A minibinder against a Shapirobacteria nucleotidyltransferase

The target, a nucleotidyltransferase from Candidatus Shapirobacteria, possibly a single domain of it: MYNGDRKVSKKDLIIAKEYLLWLKKNGVRFNKGYIFGSRAKGTARKDSDLDICIVSDDFGKDLHDQRVELMNLSMKISDIIEPHPMTTVDFNDKYNTLAYEVKKWGVVV

The starting binder, 68 residues long: SRDEILDEFRKDLRSTVREIKKSGDAEKGRELLEKLKKKYAKNREEYKKSFKFLEELIEEVAEKEKAQ

The two are predicted to dock like this:
């Protein structure tokens, strides 16, 4: 698998891994997490968000509640984390623009 | 909308965290926390873990002030 154009810093990878472990410890069940956005594309600025997509079969109808929960849990890890919950159905939807970006540029954590 | 409020809260929360850490001033931190709670009073329960995190952060700052 070739990832030459997607360069996630060691620091960002460490932060994302700590966040995902923290999510598991707090009862959030998910299949995979991906770093995406500017930090995965190598275009990040110093103050860019660390965009993390969390894909789960268990996320409910109202992803807003999942966004709140994921944000609340992120603060113990880092204030730059922007969590993006996604259901597996949406992740596999070929018309989902966010899913397309994650699949194209995302780095598995 | 709820998502727009959450987007705004996340920005305010991040700014508040950074200001508390930068100032190193627990009293100022408590003032900032109270302003944030007032602004998002309707979301108090929903955002309670974030408010608790700020309380803990302020407590850490207060302990560092005593050690100086």
């Amino acid at each position: 698998m070739y990832n030459g154009d997607r360069k996630v810093s060691k620091k960002d990878l460490i932060i994302a891994k700590e966040y995902l472990l923290w999510l598991k410890k707090n009862g959030v069940r998910f299949n995979k997490g991906y770093i995406f956005g500017s930090r995965a594309k190598g275009t990040a600025r110093k103050d860019s968000d660390l965009d993390i997509c969390i894909v789960s079969d268990d996320f409910g109808k109202d992803l807003h509640d999942q966004r709140v929960e994921l944000m609340n849990l992120s603060m113990k890890i880092s204030d730059i984390i922007e969590p993006h919950p996604m259901t597996t159905v949406d992740f596999n939807d070929k018309y989902n623009t966010l899913a397309y970006e994650v699949k194209k540029w995302g780095v598995v954590v | 909308s709820r998502d727009e409020i959450l987007d705004e809260f996340r920005k305010d929360l991040r700014s508040t965290v950074r200001e508390i850490k930068k100032s190193g001033d627990a009293e100022k931190g408590r003032e900032l926390l109270e302003k944030l709670k007032k602004k998002y009073a309707k979301n108090r329960e929903e955002y309670k873990k974030s408010f608790k995190f700020l309380e803990e952060l302020i407590e850490e700052v207060a302990e560092k002030e005593k050690a100086q």

The site centres on a helical stretch of the target bearing H64, R67, V68, M71, N72, M75 and K76. Beside it lie the strand residues I81 and E82 and the loop aspartates D49, D62 and D79. The binder meets this surface with its first and third helices. All structures and outcomes here come from computation, not from measurement.

Round 1. The edit is Y47K, in the binder's third helix, and the predicted grip on the target loosens sharply. The tyrosine rests against target V68, whereas the lysine finds no lasting partner, and binder D3 loses its salt bridge to target R67. A flexible, charged chain is probably a poor substitute for a ring over a nonpolar patch.

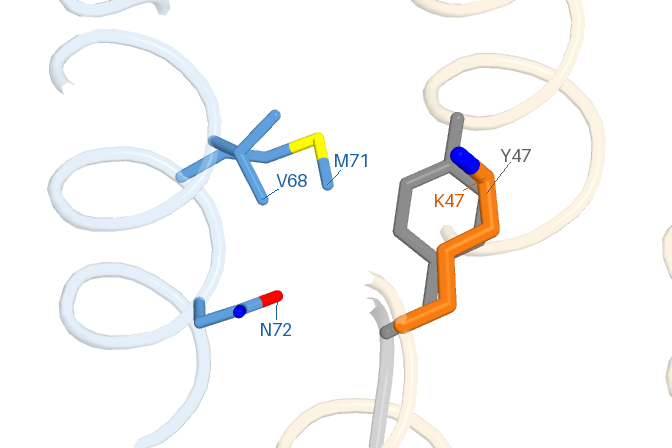
Y47K beside target V68, M71 and N72, with the old side chain gray, the new one orange and target residues blue. These views use one predicted model apiece and draw its polar contacts as dashes; the discussion ignores those that don't recur across predictions.

Round 2. With D25N, in a binder loop, the modelled association improves. The edit removes a negative charge, but neither side chain makes steady contact with the target, so the contacts do not explain the gain. N25 is carried forward.

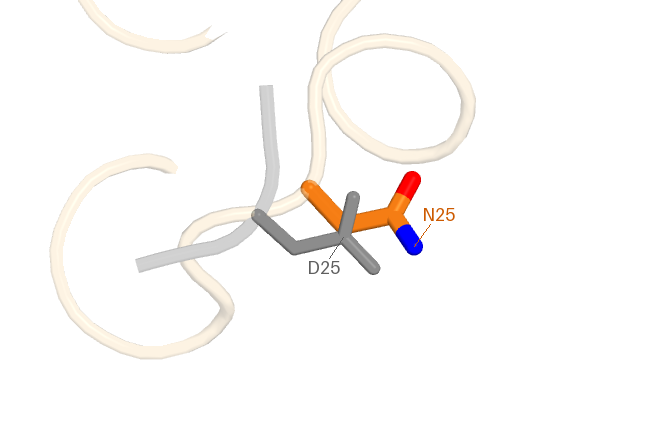
D25N, with no target residue near enough to be drawn.

Round 3. The binder's first helix is changed by L13F, and what follows for predicted binding is severe impairment. Leucine and phenylalanine both lie against target M75, but binder R10 loses its hydrogen bond to the backbone of target I81. The larger ring may disturb the seating of the helix in this setting.

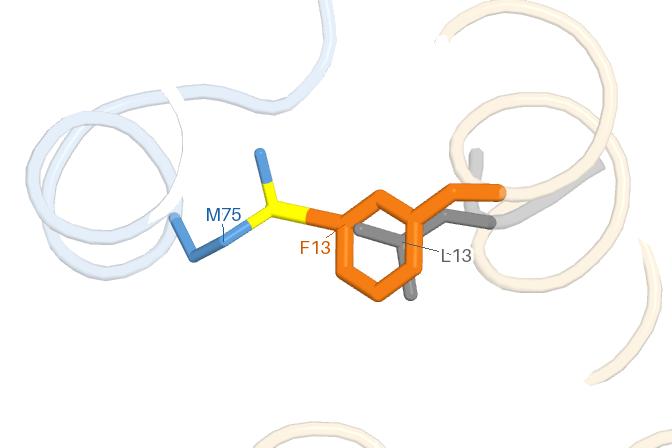
L13F beside target M75.

Round 4. Variant R14K leaves predicted affinity about level. Lysine, like arginine, pairs with target D49 and leans on D79, so either positive side chain seems to serve, although binder R10 loses its salt bridge to target E82. The best design so far keeps R14.

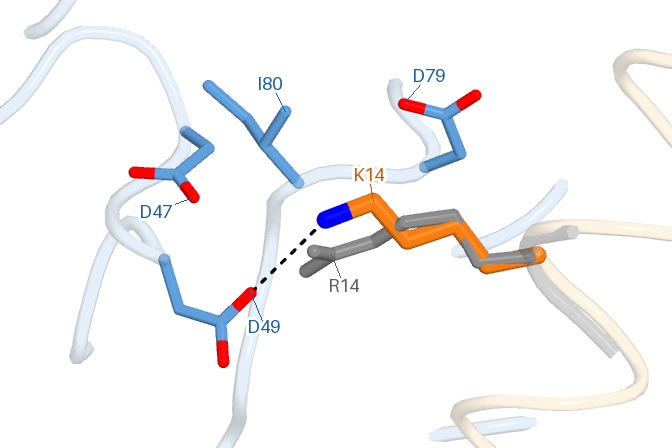
R14K among target D47, D49, D79 and I80.

Round 5. The variant combining L6F and L13F is predicted to grip more tightly. F6 covers the same target residues as the leucine (H64, R67, V68 and M71), while F13 reaches M71 as well as M75. Binder E60 gains a salt bridge to target K76, though the hydrogen bonds from D3 to target H64 and from R10 to target I81 go. Since L13F alone fares badly, its effect seems to depend on position 6; L6F is not tested alone. Both edits are kept.

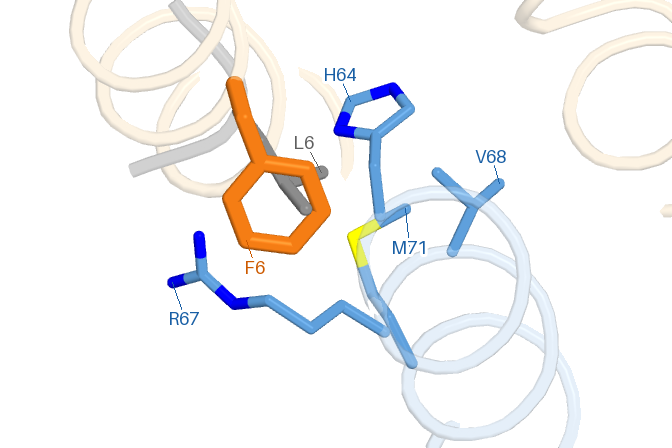
L6F against target H64, R67, V68 and M71.

Round 6. With R2Y, F9I and R10Y, all in the first helix, the computed association deteriorates greatly. Y2 still touches target H64 but gives up the salt bridge to D62, and I9 only grazes M71. Y10 lies against target M71, I81 and E82 and bonds to the I81 backbone, yet cannot replace the salt bridges to D49 and E82. Lost charge pairing and thinner packing are both plausible causes.

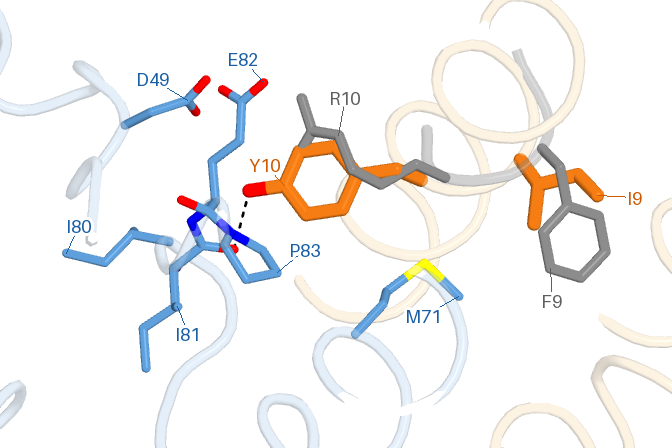
R10Y and F9I near target D49, M71, I80, I81, E82 and P83.

Round 7. The binder is changed by F6W, D7S and R14K, and predicted binding is enhanced. W6 sets a broader ring on the same target patch, while S7 gives up the aspartate's salt bridge to R67. K14 trades the bridge to target D49 for hydrogen bonds to the backbone of D79 and I81. Binder K21 also bonds to the backbone of target M75, and Y47 reaches target H64. No edit can be credited separately, and all three are carried forward.

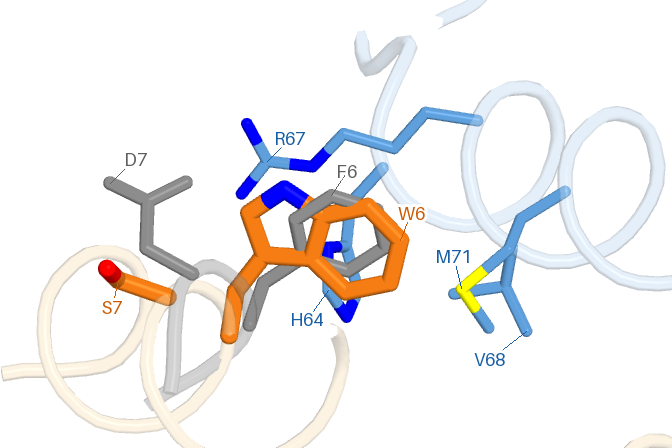
F6W and D7S near target H64, R67, V68 and M71.

Round 8. Variant D3N, R18H, Y47R shows a large loss of predicted affinity. D3 and R18 form salt bridges to target R67 and D79 respectively, and Y47 covers H64 and V68. None of the replacements holds a steady contact, so any of them could contribute.

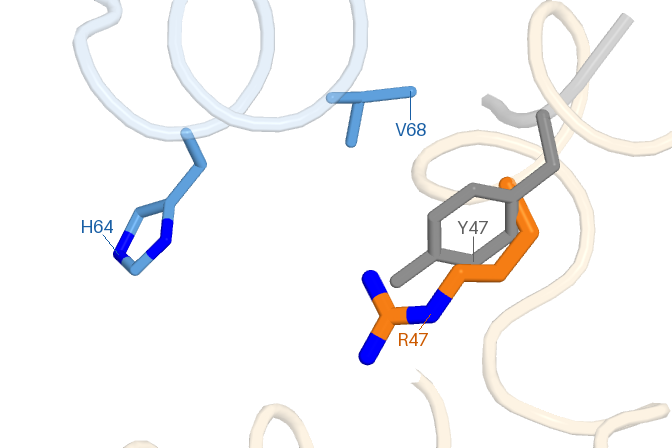
Y47R near target H64 and V68.

Round 9. The modelled grip of the variant with V17A and E46R loosens greatly. Alanine scarcely reaches target M75, where the valine packs. R46 gains a salt bridge to target D65 but loses the glutamate's hydrogen bond to H64, and binder D3 parts from target R67. The new charge pair apparently cannot offset these losses.

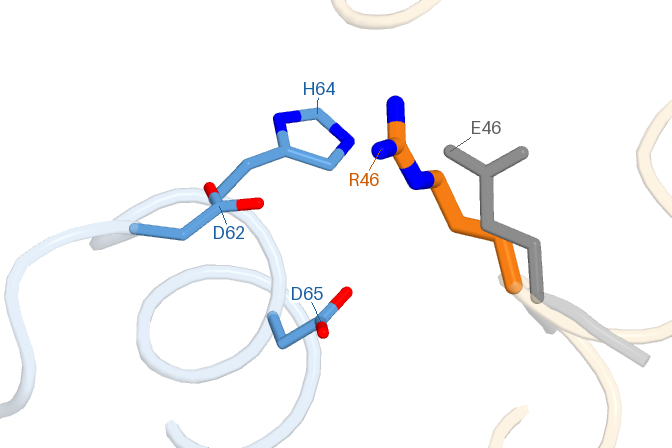
E46R near target D62, H64 and D65.

Round 10. With S50Q, in the third helix, the predicted association deteriorates steeply. Glutamine keeps the serine's hydrogen bond to target N72, but binder F9 comes away from target M71, and F13 from N72. The longer side chain may crowd a closely fitted spot.

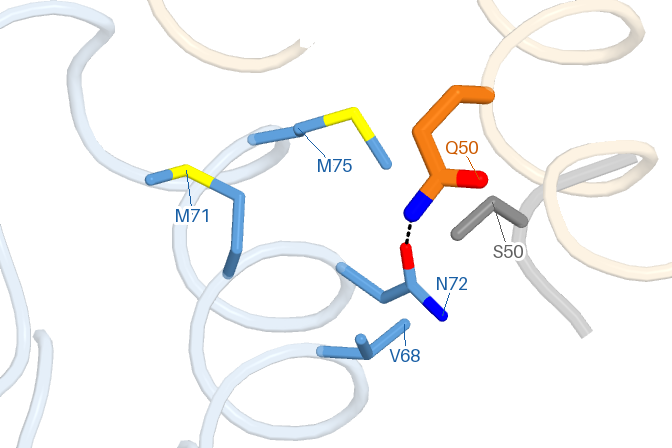
S50Q among target V68, M71, N72 and M75.

Round 11. The binder is changed by E46Q, and computed binding suffers a large impairment. The amide both touches and hydrogen bonds to target H64, as the glutamate does, but binder D3 loses its bridge to target R67 and R10 leaves target M71. Because the shape hardly changes, the negative charge itself may matter.

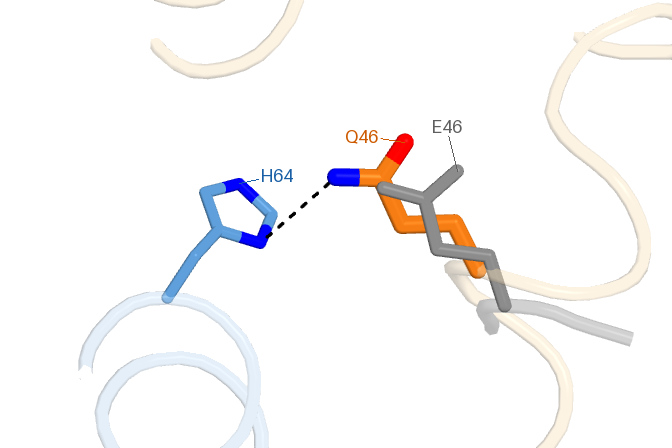
E46Q beside target H64.

Round 12. Variant E46H brings a steep fall in predicted affinity. Histidine touches target H64 without the hydrogen bond, and the bridge from binder D3 to target R67 again disappears. This fits a preference for a carboxylate at position 46.

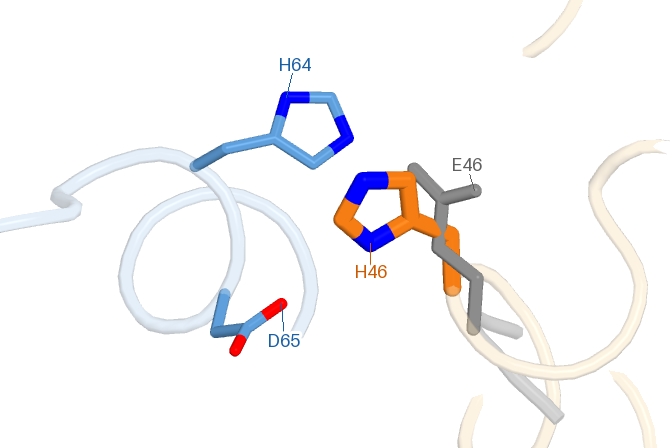
E46H near target H64 and D65.

Round 13. The grip of the variant with K14R and E60K is predicted to loosen. R14 regains the salt bridge to target D49 but lacks the lysine's backbone hydrogen bonds. In the third helix, K60 turns a salt bridge with target K76 into a meeting of like charges. Repulsion is a likely contributor, though the edits are not separated.

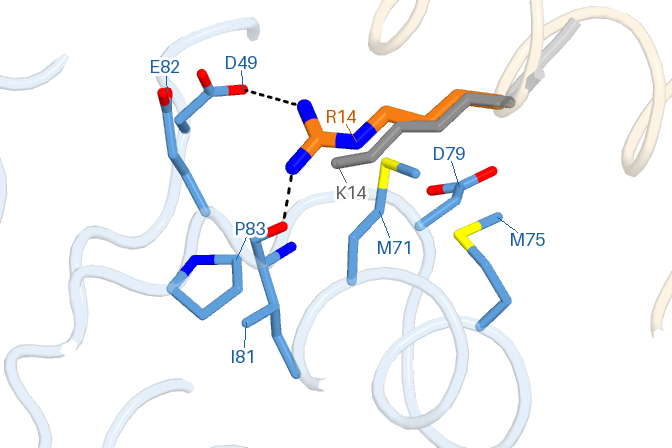
K14R among target D49, M71, M75, D79, I81, E82 and P83.

Round 14. With R18I, E46L and Y47L, the modelled association deteriorates badly. I18 touches target D79 but cannot pair with its charge. L46 stays against target H64, hydrogen bonding only through the backbone, and L47 has no steady contact. Greater hydrophobicity does not seem to compensate for the missing charges and ring.

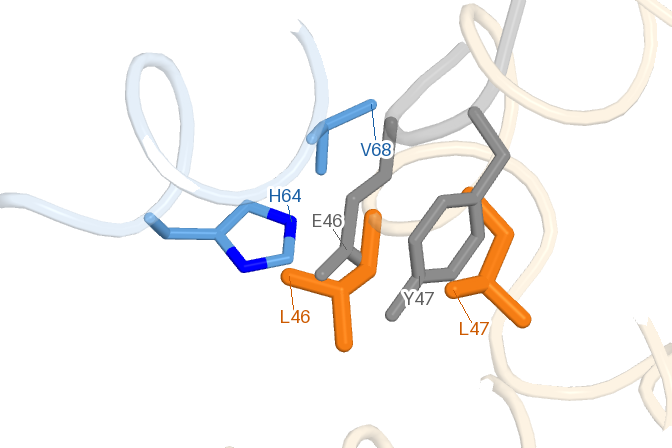
E46L and Y47L near target H64 and V68.

Round 15. The binder is changed by R10M, V17I and E46R, and predicted binding is severely impaired. The edits remove the charge that pairs with target E82, enlarge the side chain against M75 and reverse the charge beside H64. The complex cannot be modelled with confidence, so the new contacts are unknown.

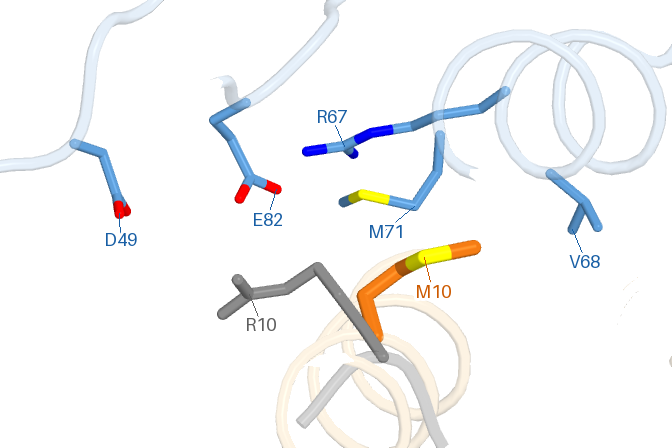
R10M with target D49, R67, V68, M71 and E82.

Round 16. Variant Y47I shows a large drop in computed affinity. Isoleucine does not maintain the tyrosine's contacts with target H64 and V68, and binder D3 loses its bridge to target R67. Charged and aliphatic replacements all lose touch here, which suggests that the ring's shape and reach matter.

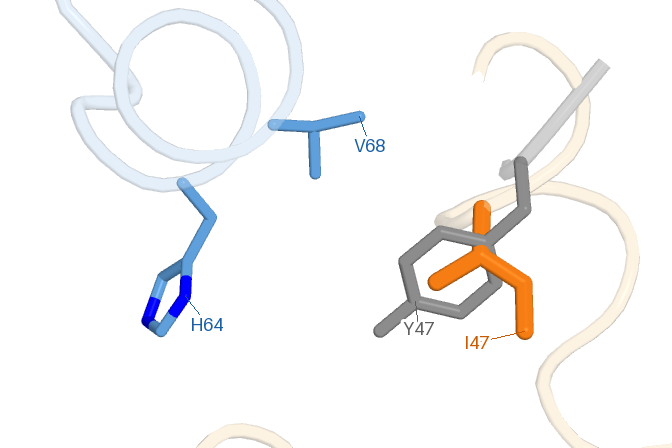
Y47I near target H64 and V68.

Round 17. The predicted grip of the variant with D3W and F53Y loosens sharply. Tryptophan forfeits the salt bridge to target R67 and finds no other partner. In the third helix, Y53 keeps the phenylalanine's contacts with target N72 and M75 but not K76. Either change could be responsible.

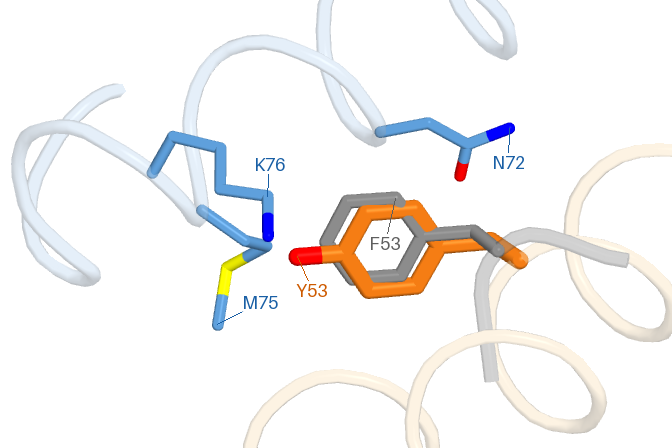
F53Y near target N72, M75 and K76.

Round 18. With R10F, K14R and I58V, the computed association deteriorates greatly. F10 lies against target M71, E82 and P83 but forms no salt bridge. R14 pairs with target D49 in place of the backbone hydrogen bonds, and binder K21 loses its bond to the target M75 backbone. Position 58 has no steady target contact before or after. The lost polar links are a plausible cause.

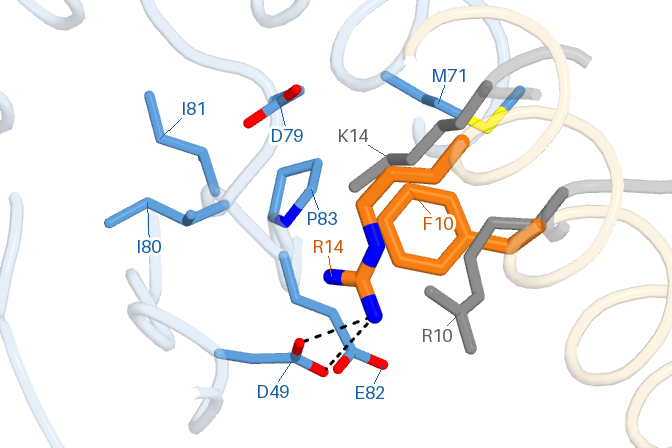
K14R and R10F among target D49, M71, D79, I80, I81, E82 and P83.

The best design overall is that of round 7, carrying L6W, D7S, L13F, R14K and D25N. Its modelled interface is confident, and its predicted binding far exceeds that of the start.

Its sequence: SRDEIWSEFRKDFKSTVREIKKSGNAEKGRELLEKLKKKYAKNREEYKKSFKFLEELIEEVAEKEKAQ

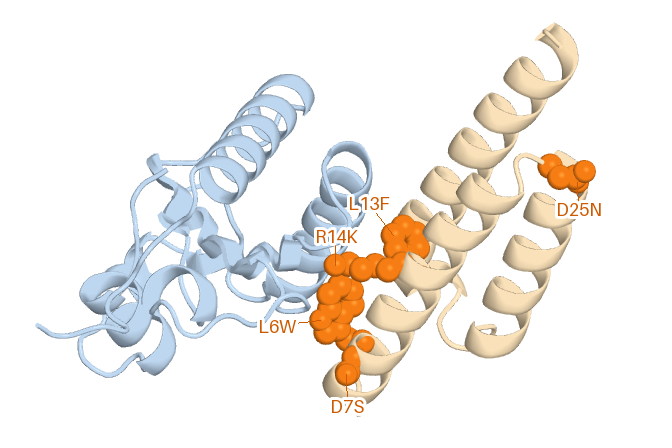
The final complex, with the target pale blue, the binder pale orange and side chains that differ from the start as orange spheres.

The predictions favor aromatic cover over the target's helical face. Binder W6 spans H64, R67, V68 and M71; F9 and F13 meet M71; Y47 covers H64 and V68; and F53 lies on N72, M75 and K76, with V17 also on M75. F13 is favored only alongside an aromatic residue at position 6.

Around this core they favor matched charges: binder R2, R10 and R18 opposite target D62, E82 and D79, and binder D3 and E60 opposite target R67 and K76. Binder K14 and K21 bond to the target backbone, and N25 is preferred for reasons the contacts do not reveal. Support for many of these positions comes only from combined edits or from the modelled contacts.

Single edits give the clearest guidance: glutamate at binder position 46 beside target H64, tyrosine at 47, and a small serine at 50 against target N72. The predictions argue against neutralizing E46, replacing Y47 with a charged or aliphatic chain, or lengthening S50, and, less directly, against trading the surrounding salt bridges for hydrophobic bulk.